Side-chain preferences of a nanobody designed against a phosphatase

An aspartate on a helix of the target phosphatase marked the site examined here, placing a negative charge beside a largely hydrophobic patch of helix and loop. None of the nanobodies described was made or assayed, and all structures and effects on binding were computed.

Target sequence: MDLRPKTIFCDIDGTLVKHELPWKNVIPNKKLEILDGTIEKFSEWDAKGYYIILVTGRKESLRENTIKQLSEAGIIYDKLVMGIGGGPRVLINDNKPDGEKTAFAINIKRNIGIKGVEI

Starting nanobody: QVQLVESGGGMVQPGGSLRLSCAASGFTFSNFSMSWVRRAPGKGPEWVSTINKGGDVIYYADSVKGRFTISRDNAKNTLYLQMNSLKPEDTALYYCARGPAIFKSLLGLAHWGQGTQVTVSS

This is the structural model for those sequences.
Amino acid sequence: MDLRPKTIFCDIDGTLVKHELPWKNVIPNKKLEILDGTIEKFSEWDAKGYYIILVTGRKESLRENTIKQLSEAGIIYDKLVMGIGGGPRVLINDNKPDGEKTAFAINIKRNIGIKGVEI
Amino acid sequence: QVQLVESGGGMVQPGGSLRLSCAASGFTFSNFSMSWVRRAPGKGPEWVSTINKGGDVIYYADSVKGRFTISRDNAKNTLYLQMNSLKPEDTALYYCARGPAIFKSLLGLAHWGQGTQVTVSS
């Protein structure tokens, strides 16, 4: 069993904060509405040394506003990857020699939050 | 076992500067976000600043923005807090803590040092 800290690729809108219509994401200084479990899970994952990569379809032109919103919400991360496609997100990775899986995906209902997510 | 040892505190006049250091051992320092927390006389602990693993995502409490700078040297396992333009209100015992103060609260901070005293008075 690999005991090294995990790397988490985590969506923002609809997952950590309430999903809003795209035009609302350009409103300067709009506060993010934090979803259930975001605080607790990010605290747990950071305490385990997990590497947190936020991934979002928000366009790169919104980077400064997005960083301000994340800062005001207190959401800490290691990387912020913006401007990715809106379709399914697929992780491809090789198994360990002993067959241990190394690629996982977790789907949740939009806006329910991550309280029930176990990694 | 996790050890965090703060140093660099002292007495300064208002407007002065101090640089705090926190020596970390017993864990892989570069794998963890780190925070500074302070406790003023007669008050509960107050989050001051948090820095991510790589040092490029940094948050500050409103009361210290523009005056304090958090940094880290992962090669030396050391966390720093440069404090400029110090005010009497900054008088406190300053703690180094492993973990982020998630959402600008103390939630998730499990390991703290013993603290270093900063006193700002005329």

Residues were numbered sequentially along each chain, not by an antibody convention. In the starting model, that aspartate, D46, formed a hydrogen bond with binder S33 and a salt bridge with binder K53. From CDR2, N52, V57 and Y59 met the target loop around I76, while CDR3 residues P100, I102 and F103 lay against the helix bearing I39, F42 and D46. Each trial was compared with the parent sequence, meaning the best design up to that point.

(1) P100E/I102W, in CDR3, came out far behind in the prediction. Binder P100 had rested against target D46 and I76, and I102 against target I39, F42 and S43. The mutant could not be placed reliably, so its contacts were unknown. Repulsion between glutamate and D46 or crowding by tryptophan were both plausible causes.

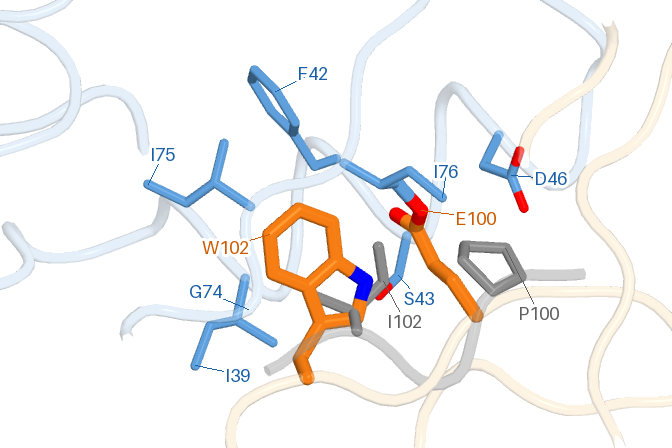
P100E/I102W near target I39, F42, D46 and I76, with old side chains in gray, new ones in orange and target residues in blue. The close-ups each come from a single predicted structure, whose polar contacts are dashed; the discussion ignores those that don't recur across predictions.

(2) F103Y came out ahead in the prediction and was carried forward. The phenylalanine had contacted target I39 and A73; tyrosine stayed against I39 and formed a hydrogen bond with the A73 backbone, which may have anchored CDR3 better. Nearby, binder L106 gained contact with target S43, and binder I102 lost it with I39.

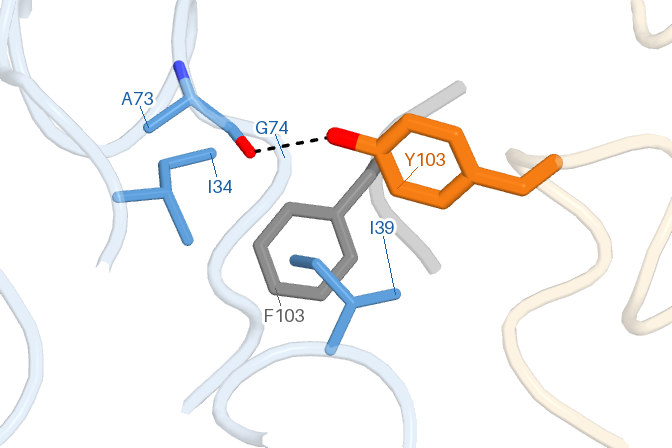
F103Y beside target I34, I39 and A73, with the old binder overlaid on the new pose.

(3) L106S left the prediction about level and was not adopted. Leucine had leaned on target S43, which the smaller, polar serine only grazed. That packing therefore seemed to contribute little.

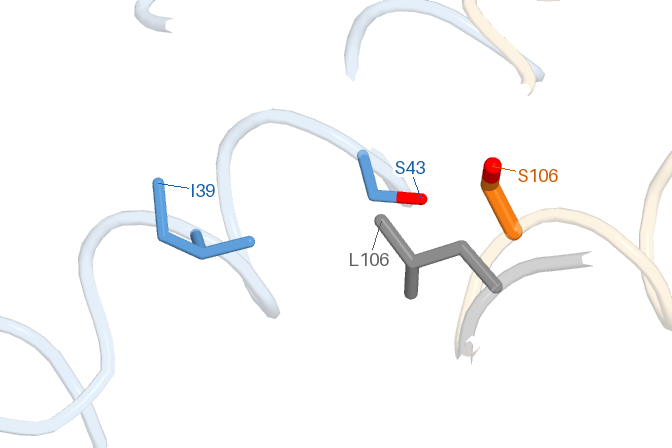
L106S with target I39 and S43.

(4) With F32H/L107R, the design came out ahead and became the parent sequence. In CDR1, F32 had lain against target A47 and G49; histidine kept the A47 contact and added a hydrogen bond to the D46 backbone. In CDR3, L107 had lacked a steady partner, whereas arginine formed a salt bridge with target E40. Target I39 regained binder I102 but lost Y103, and binder K53 and V57 lost packing against target G49 and I76, respectively. Either new polar interaction could have accounted for the gain.

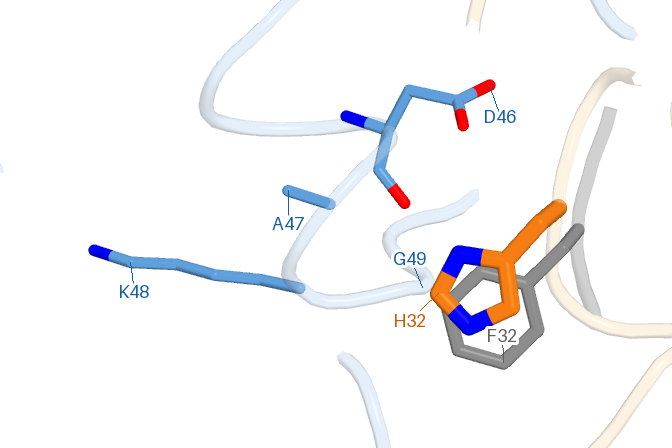
F32H beside target D46, A47 and G49.

(5) H32F/V57L fell far behind in the prediction. The restored phenylalanine touched target A47 but lacked the bond to the D46 backbone. Leucine at binder position 57 reached target I76 as well as Y77, yet binder Y59 lost I76 and P100 lost target S43. The larger leucine may have gained its contact at its neighbour's expense.

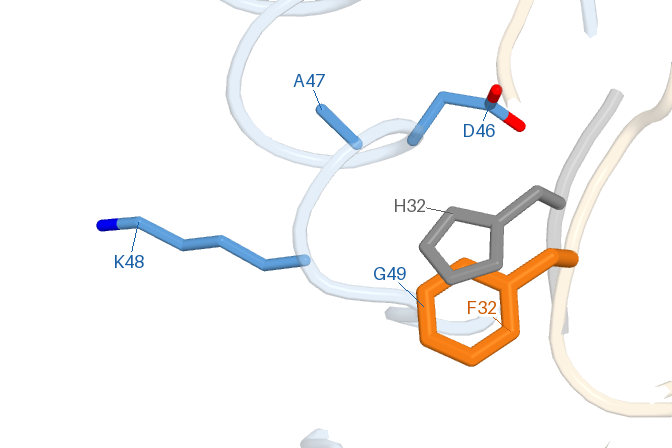
H32F with target D46, A47, K48 and G49.

(6) The prediction put N31H/H32L behind the parent sequence. Binder N31 had only skimmed the target, and its replacement settled against target P5. Leucine at position 32, however, lost the D46 backbone bond and scarcely reached A47, while binder P100 lost target S43. The new contact apparently did not make up for these losses.

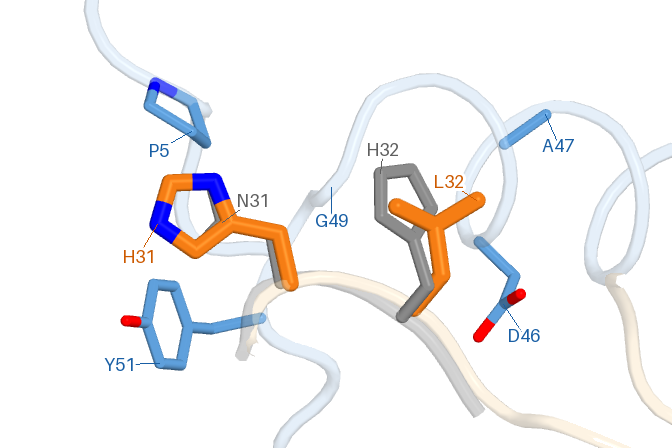
N31H/H32L near target P5, D46, A47 and Y51.

(7) P100L/Y103F came out far behind. Leucine kept the proline's contacts with target D46 and I76 and exchanged S43 for F42. Phenylalanine lay against target E72, A73 and G74, without the tyrosine's I34 contact or its backbone-to-backbone bond with A73. Losing that bond or the rigidity of proline could have unsettled CDR3, but the two effects were not separated.

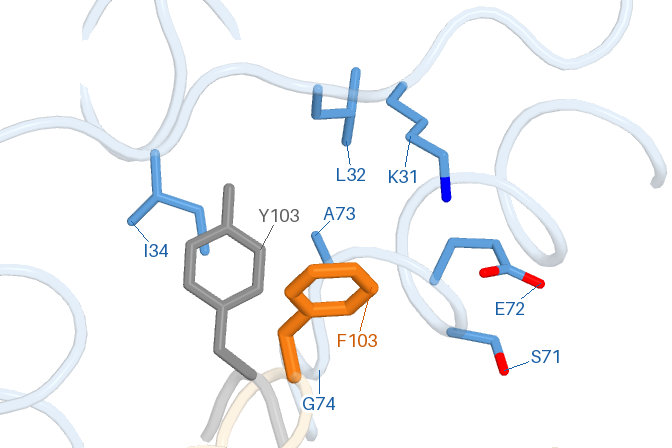
Y103F among target I34, E72, A73 and G74.

(8) S33A/I102L roughly tied with the parent sequence, which was retained. Alanine lost the serine's side-chain hydrogen bond to target D46 but preserved the one from the binder backbone. Leucine met target I39 as isoleucine had, although binder P100 lost target S43. The surviving bond and similar hydrophobic bulk may explain the tolerance.

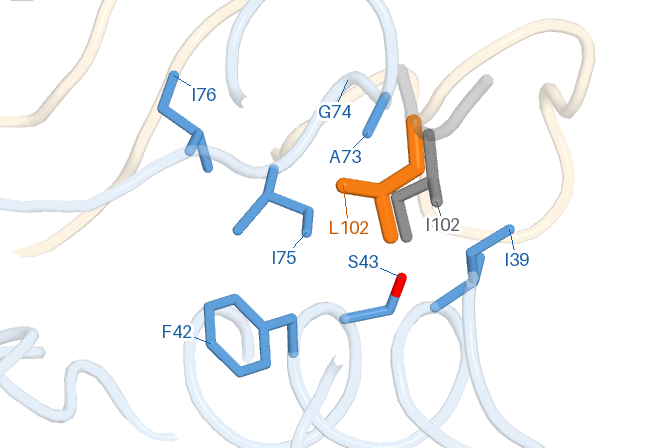
I102L near target I39, F42 and I75.

(9) For G99R/G108H, the predicted result was far behind. The glycines had only brushed target D46 and S43, respectively, and the mutant had no dependable modelled placement. Because glycine fits tight spaces and permits unusual backbone angles, a large side chain at either position may have distorted CDR3.

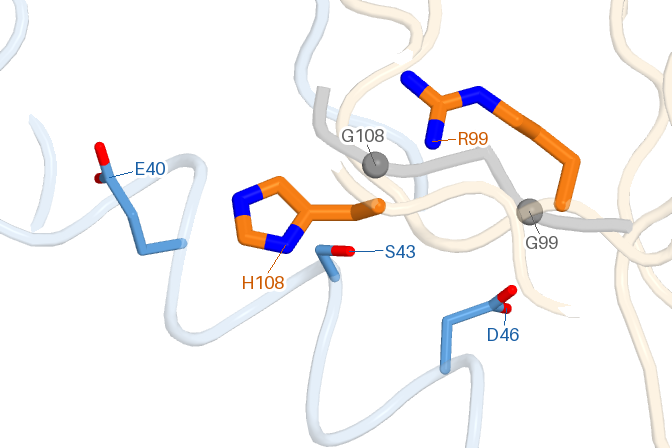
G99R/G108H with target E40, S43 and D46.

(10) H32F alone came out behind in the prediction. Phenylalanine contacted target A47 and G49, and binder K53 regained G49, but the D46 backbone bond disappeared, as did the contact of binder P100 with target S43. This isolated a benefit of histidine, probably its hydrogen bonding. The larger setback in trial 5 suggested that V57L had carried an additional cost.

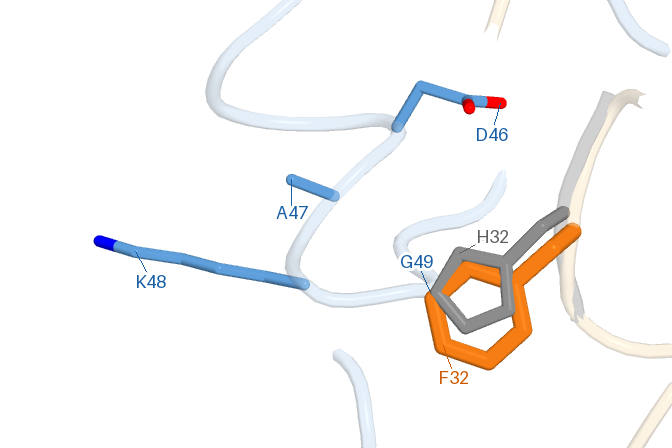
H32F alongside target D46, A47 and G49.

(11) R98K made no appreciable difference to the prediction and was not kept. Arginine had made only marginal contact with target A47, and lysine, which conserved the charge, found no steady partner. Binder P100 again lost target S43, so that loss alone seemed unlikely to explain the earlier setbacks.

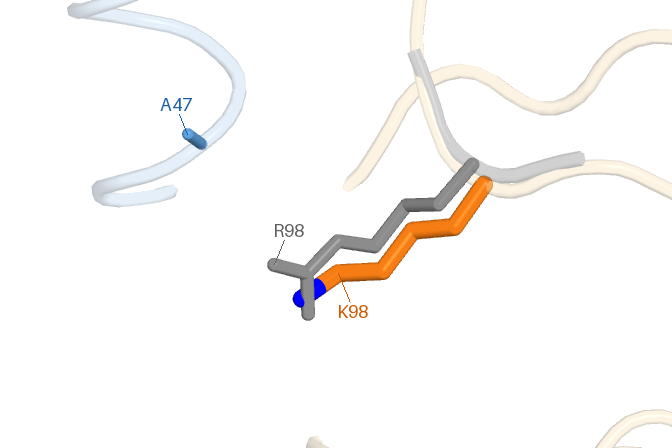
R98K near target A47.

(12) Y59S/P100R finished far behind in the prediction. Binder Y59 had spanned target S71, G74, I75 and I76 and bonded to the I75 backbone, while P100 had sat against target S43, D46 and I76. No trustworthy arrangement emerged for the mutant. Removing the broad aromatic ring, or forcing a long charged chain into the proline's space, could each have been responsible.

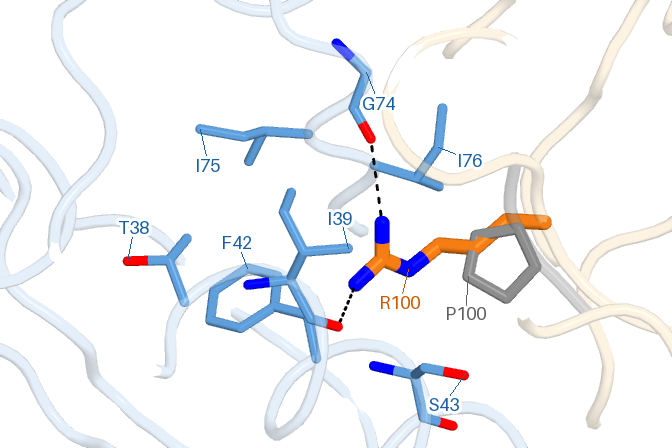
P100R among target I39, F42, S43 and I76.

(13) Y103I came out behind the parent sequence. Isoleucine touched target E72 and G74 instead of I34 and A73, and the backbone bond with A73 was lost. The shorter, branched side chain presumably held the binder's main chain less suitably for that bond.

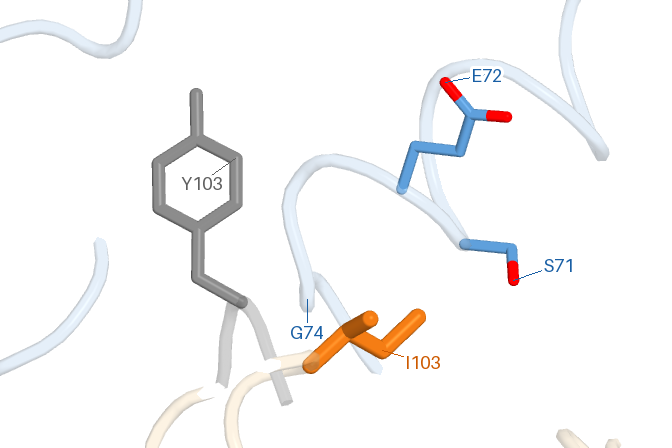
Y103I beside target S71, E72 and G74, with the old binder overlaid on the new pose.

(14) S33T/Y103R came out ahead in the prediction, and both mutations entered the parent sequence. Threonine preserved the serine's hydrogen bonds to target D46 and, with its extra methyl group, also reached I76. Arginine retained the tyrosine's contacts with target I34 and A73, including the backbone bond, and added a salt bridge with target E72 and a hydrogen bond to the backbone of target L32. Its aliphatic stem and charged tip seemed suited to this mixed surface. Binder V57, P100 and I102 also gained contact with target I76, F42 and T38, respectively. Neither mutation could be credited alone.

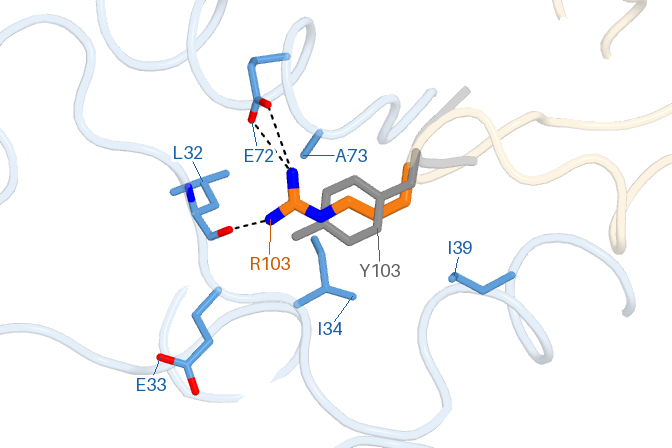
Y103R among target L32, I34, E72 and A73.

(15) Y59L dropped far behind in the prediction. Leucine still met target S71 and I76 but lost G74, I75 and the bond to the I75 backbone. Further away, binder P100 lost target F42, and binder R103 lost its bond to target L32. Hydrophobicity alone appeared insufficient to replace the tyrosine's flat ring and hydroxyl.

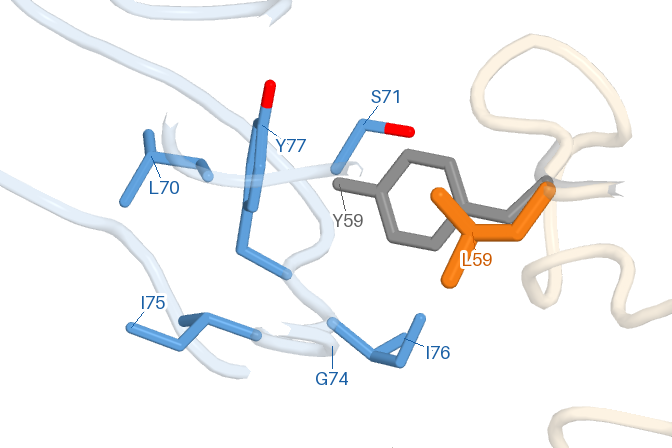
Y59L against target S71, G74, I75 and I76.

(16) G108T/L109E came out far behind. The backbone of binder G108 had formed a hydrogen bond with target S43, which threonine did not maintain; position 109 had no steady target contact before or after. Binder H32 lost its bond to the target D46 backbone, and T33 lost both its own backbone bond to D46 and its I76 contact. Binder D56 gained a salt bridge with target K79, and P100 reached I76. These distant changes suggested that an altered CDR3 had shifted the whole nanobody.

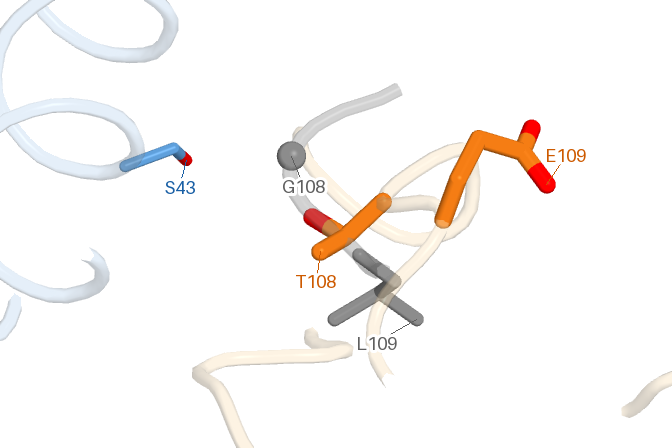
G108T/L109E near target S43.

The best design was that of trial 14, which carried F32H/S33T/F103R/L107R relative to the starting nanobody and came out far ahead of it in the prediction.

Final nanobody: QVQLVESGGGMVQPGGSLRLSCAASGFTFSNHTMSWVRRAPGKGPEWVSTINKGGDVIYYADSVKGRFTISRDNAKNTLYLQMNSLKPEDTALYYCARGPAIRKSLRGLAHWGQGTQVTVSS

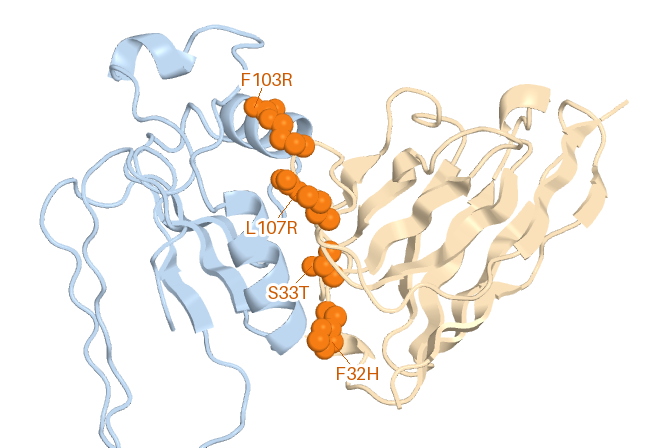
The final complex, with the target in pale blue, the binder in pale orange and side chains that differ from the start as orange spheres.

Overall, the predictions favored a binder that combined hydrophobic packing with hydrogen bonds to the target's exposed backbone. Around target D46, they preferred histidine to phenylalanine at binder position 32 and accepted a small residue at 33 whose backbone bonded to the aspartate. Along the target's I75 to D78 loop, tyrosine at binder position 59 was strongly preferred to leucine; N52 and K53 supplied further polar contacts but were never varied. In CDR3, the favored arrangement placed proline at 100 and an aliphatic residue at 102 against the helix, with a residue at 103 that reached target I34 and preserved the backbone bond to A73. Arginines at 103 and 107 paired with target E72 and E40, although each arrived alongside another mutation.

The predictions generally disfavored trading hydrogen bonds to the target backbone for nonpolar contact. They also went against enlarging binder V57, replacing P100 or adding side chains at G99 and G108, with the caveat that these changes were tried only in pairs.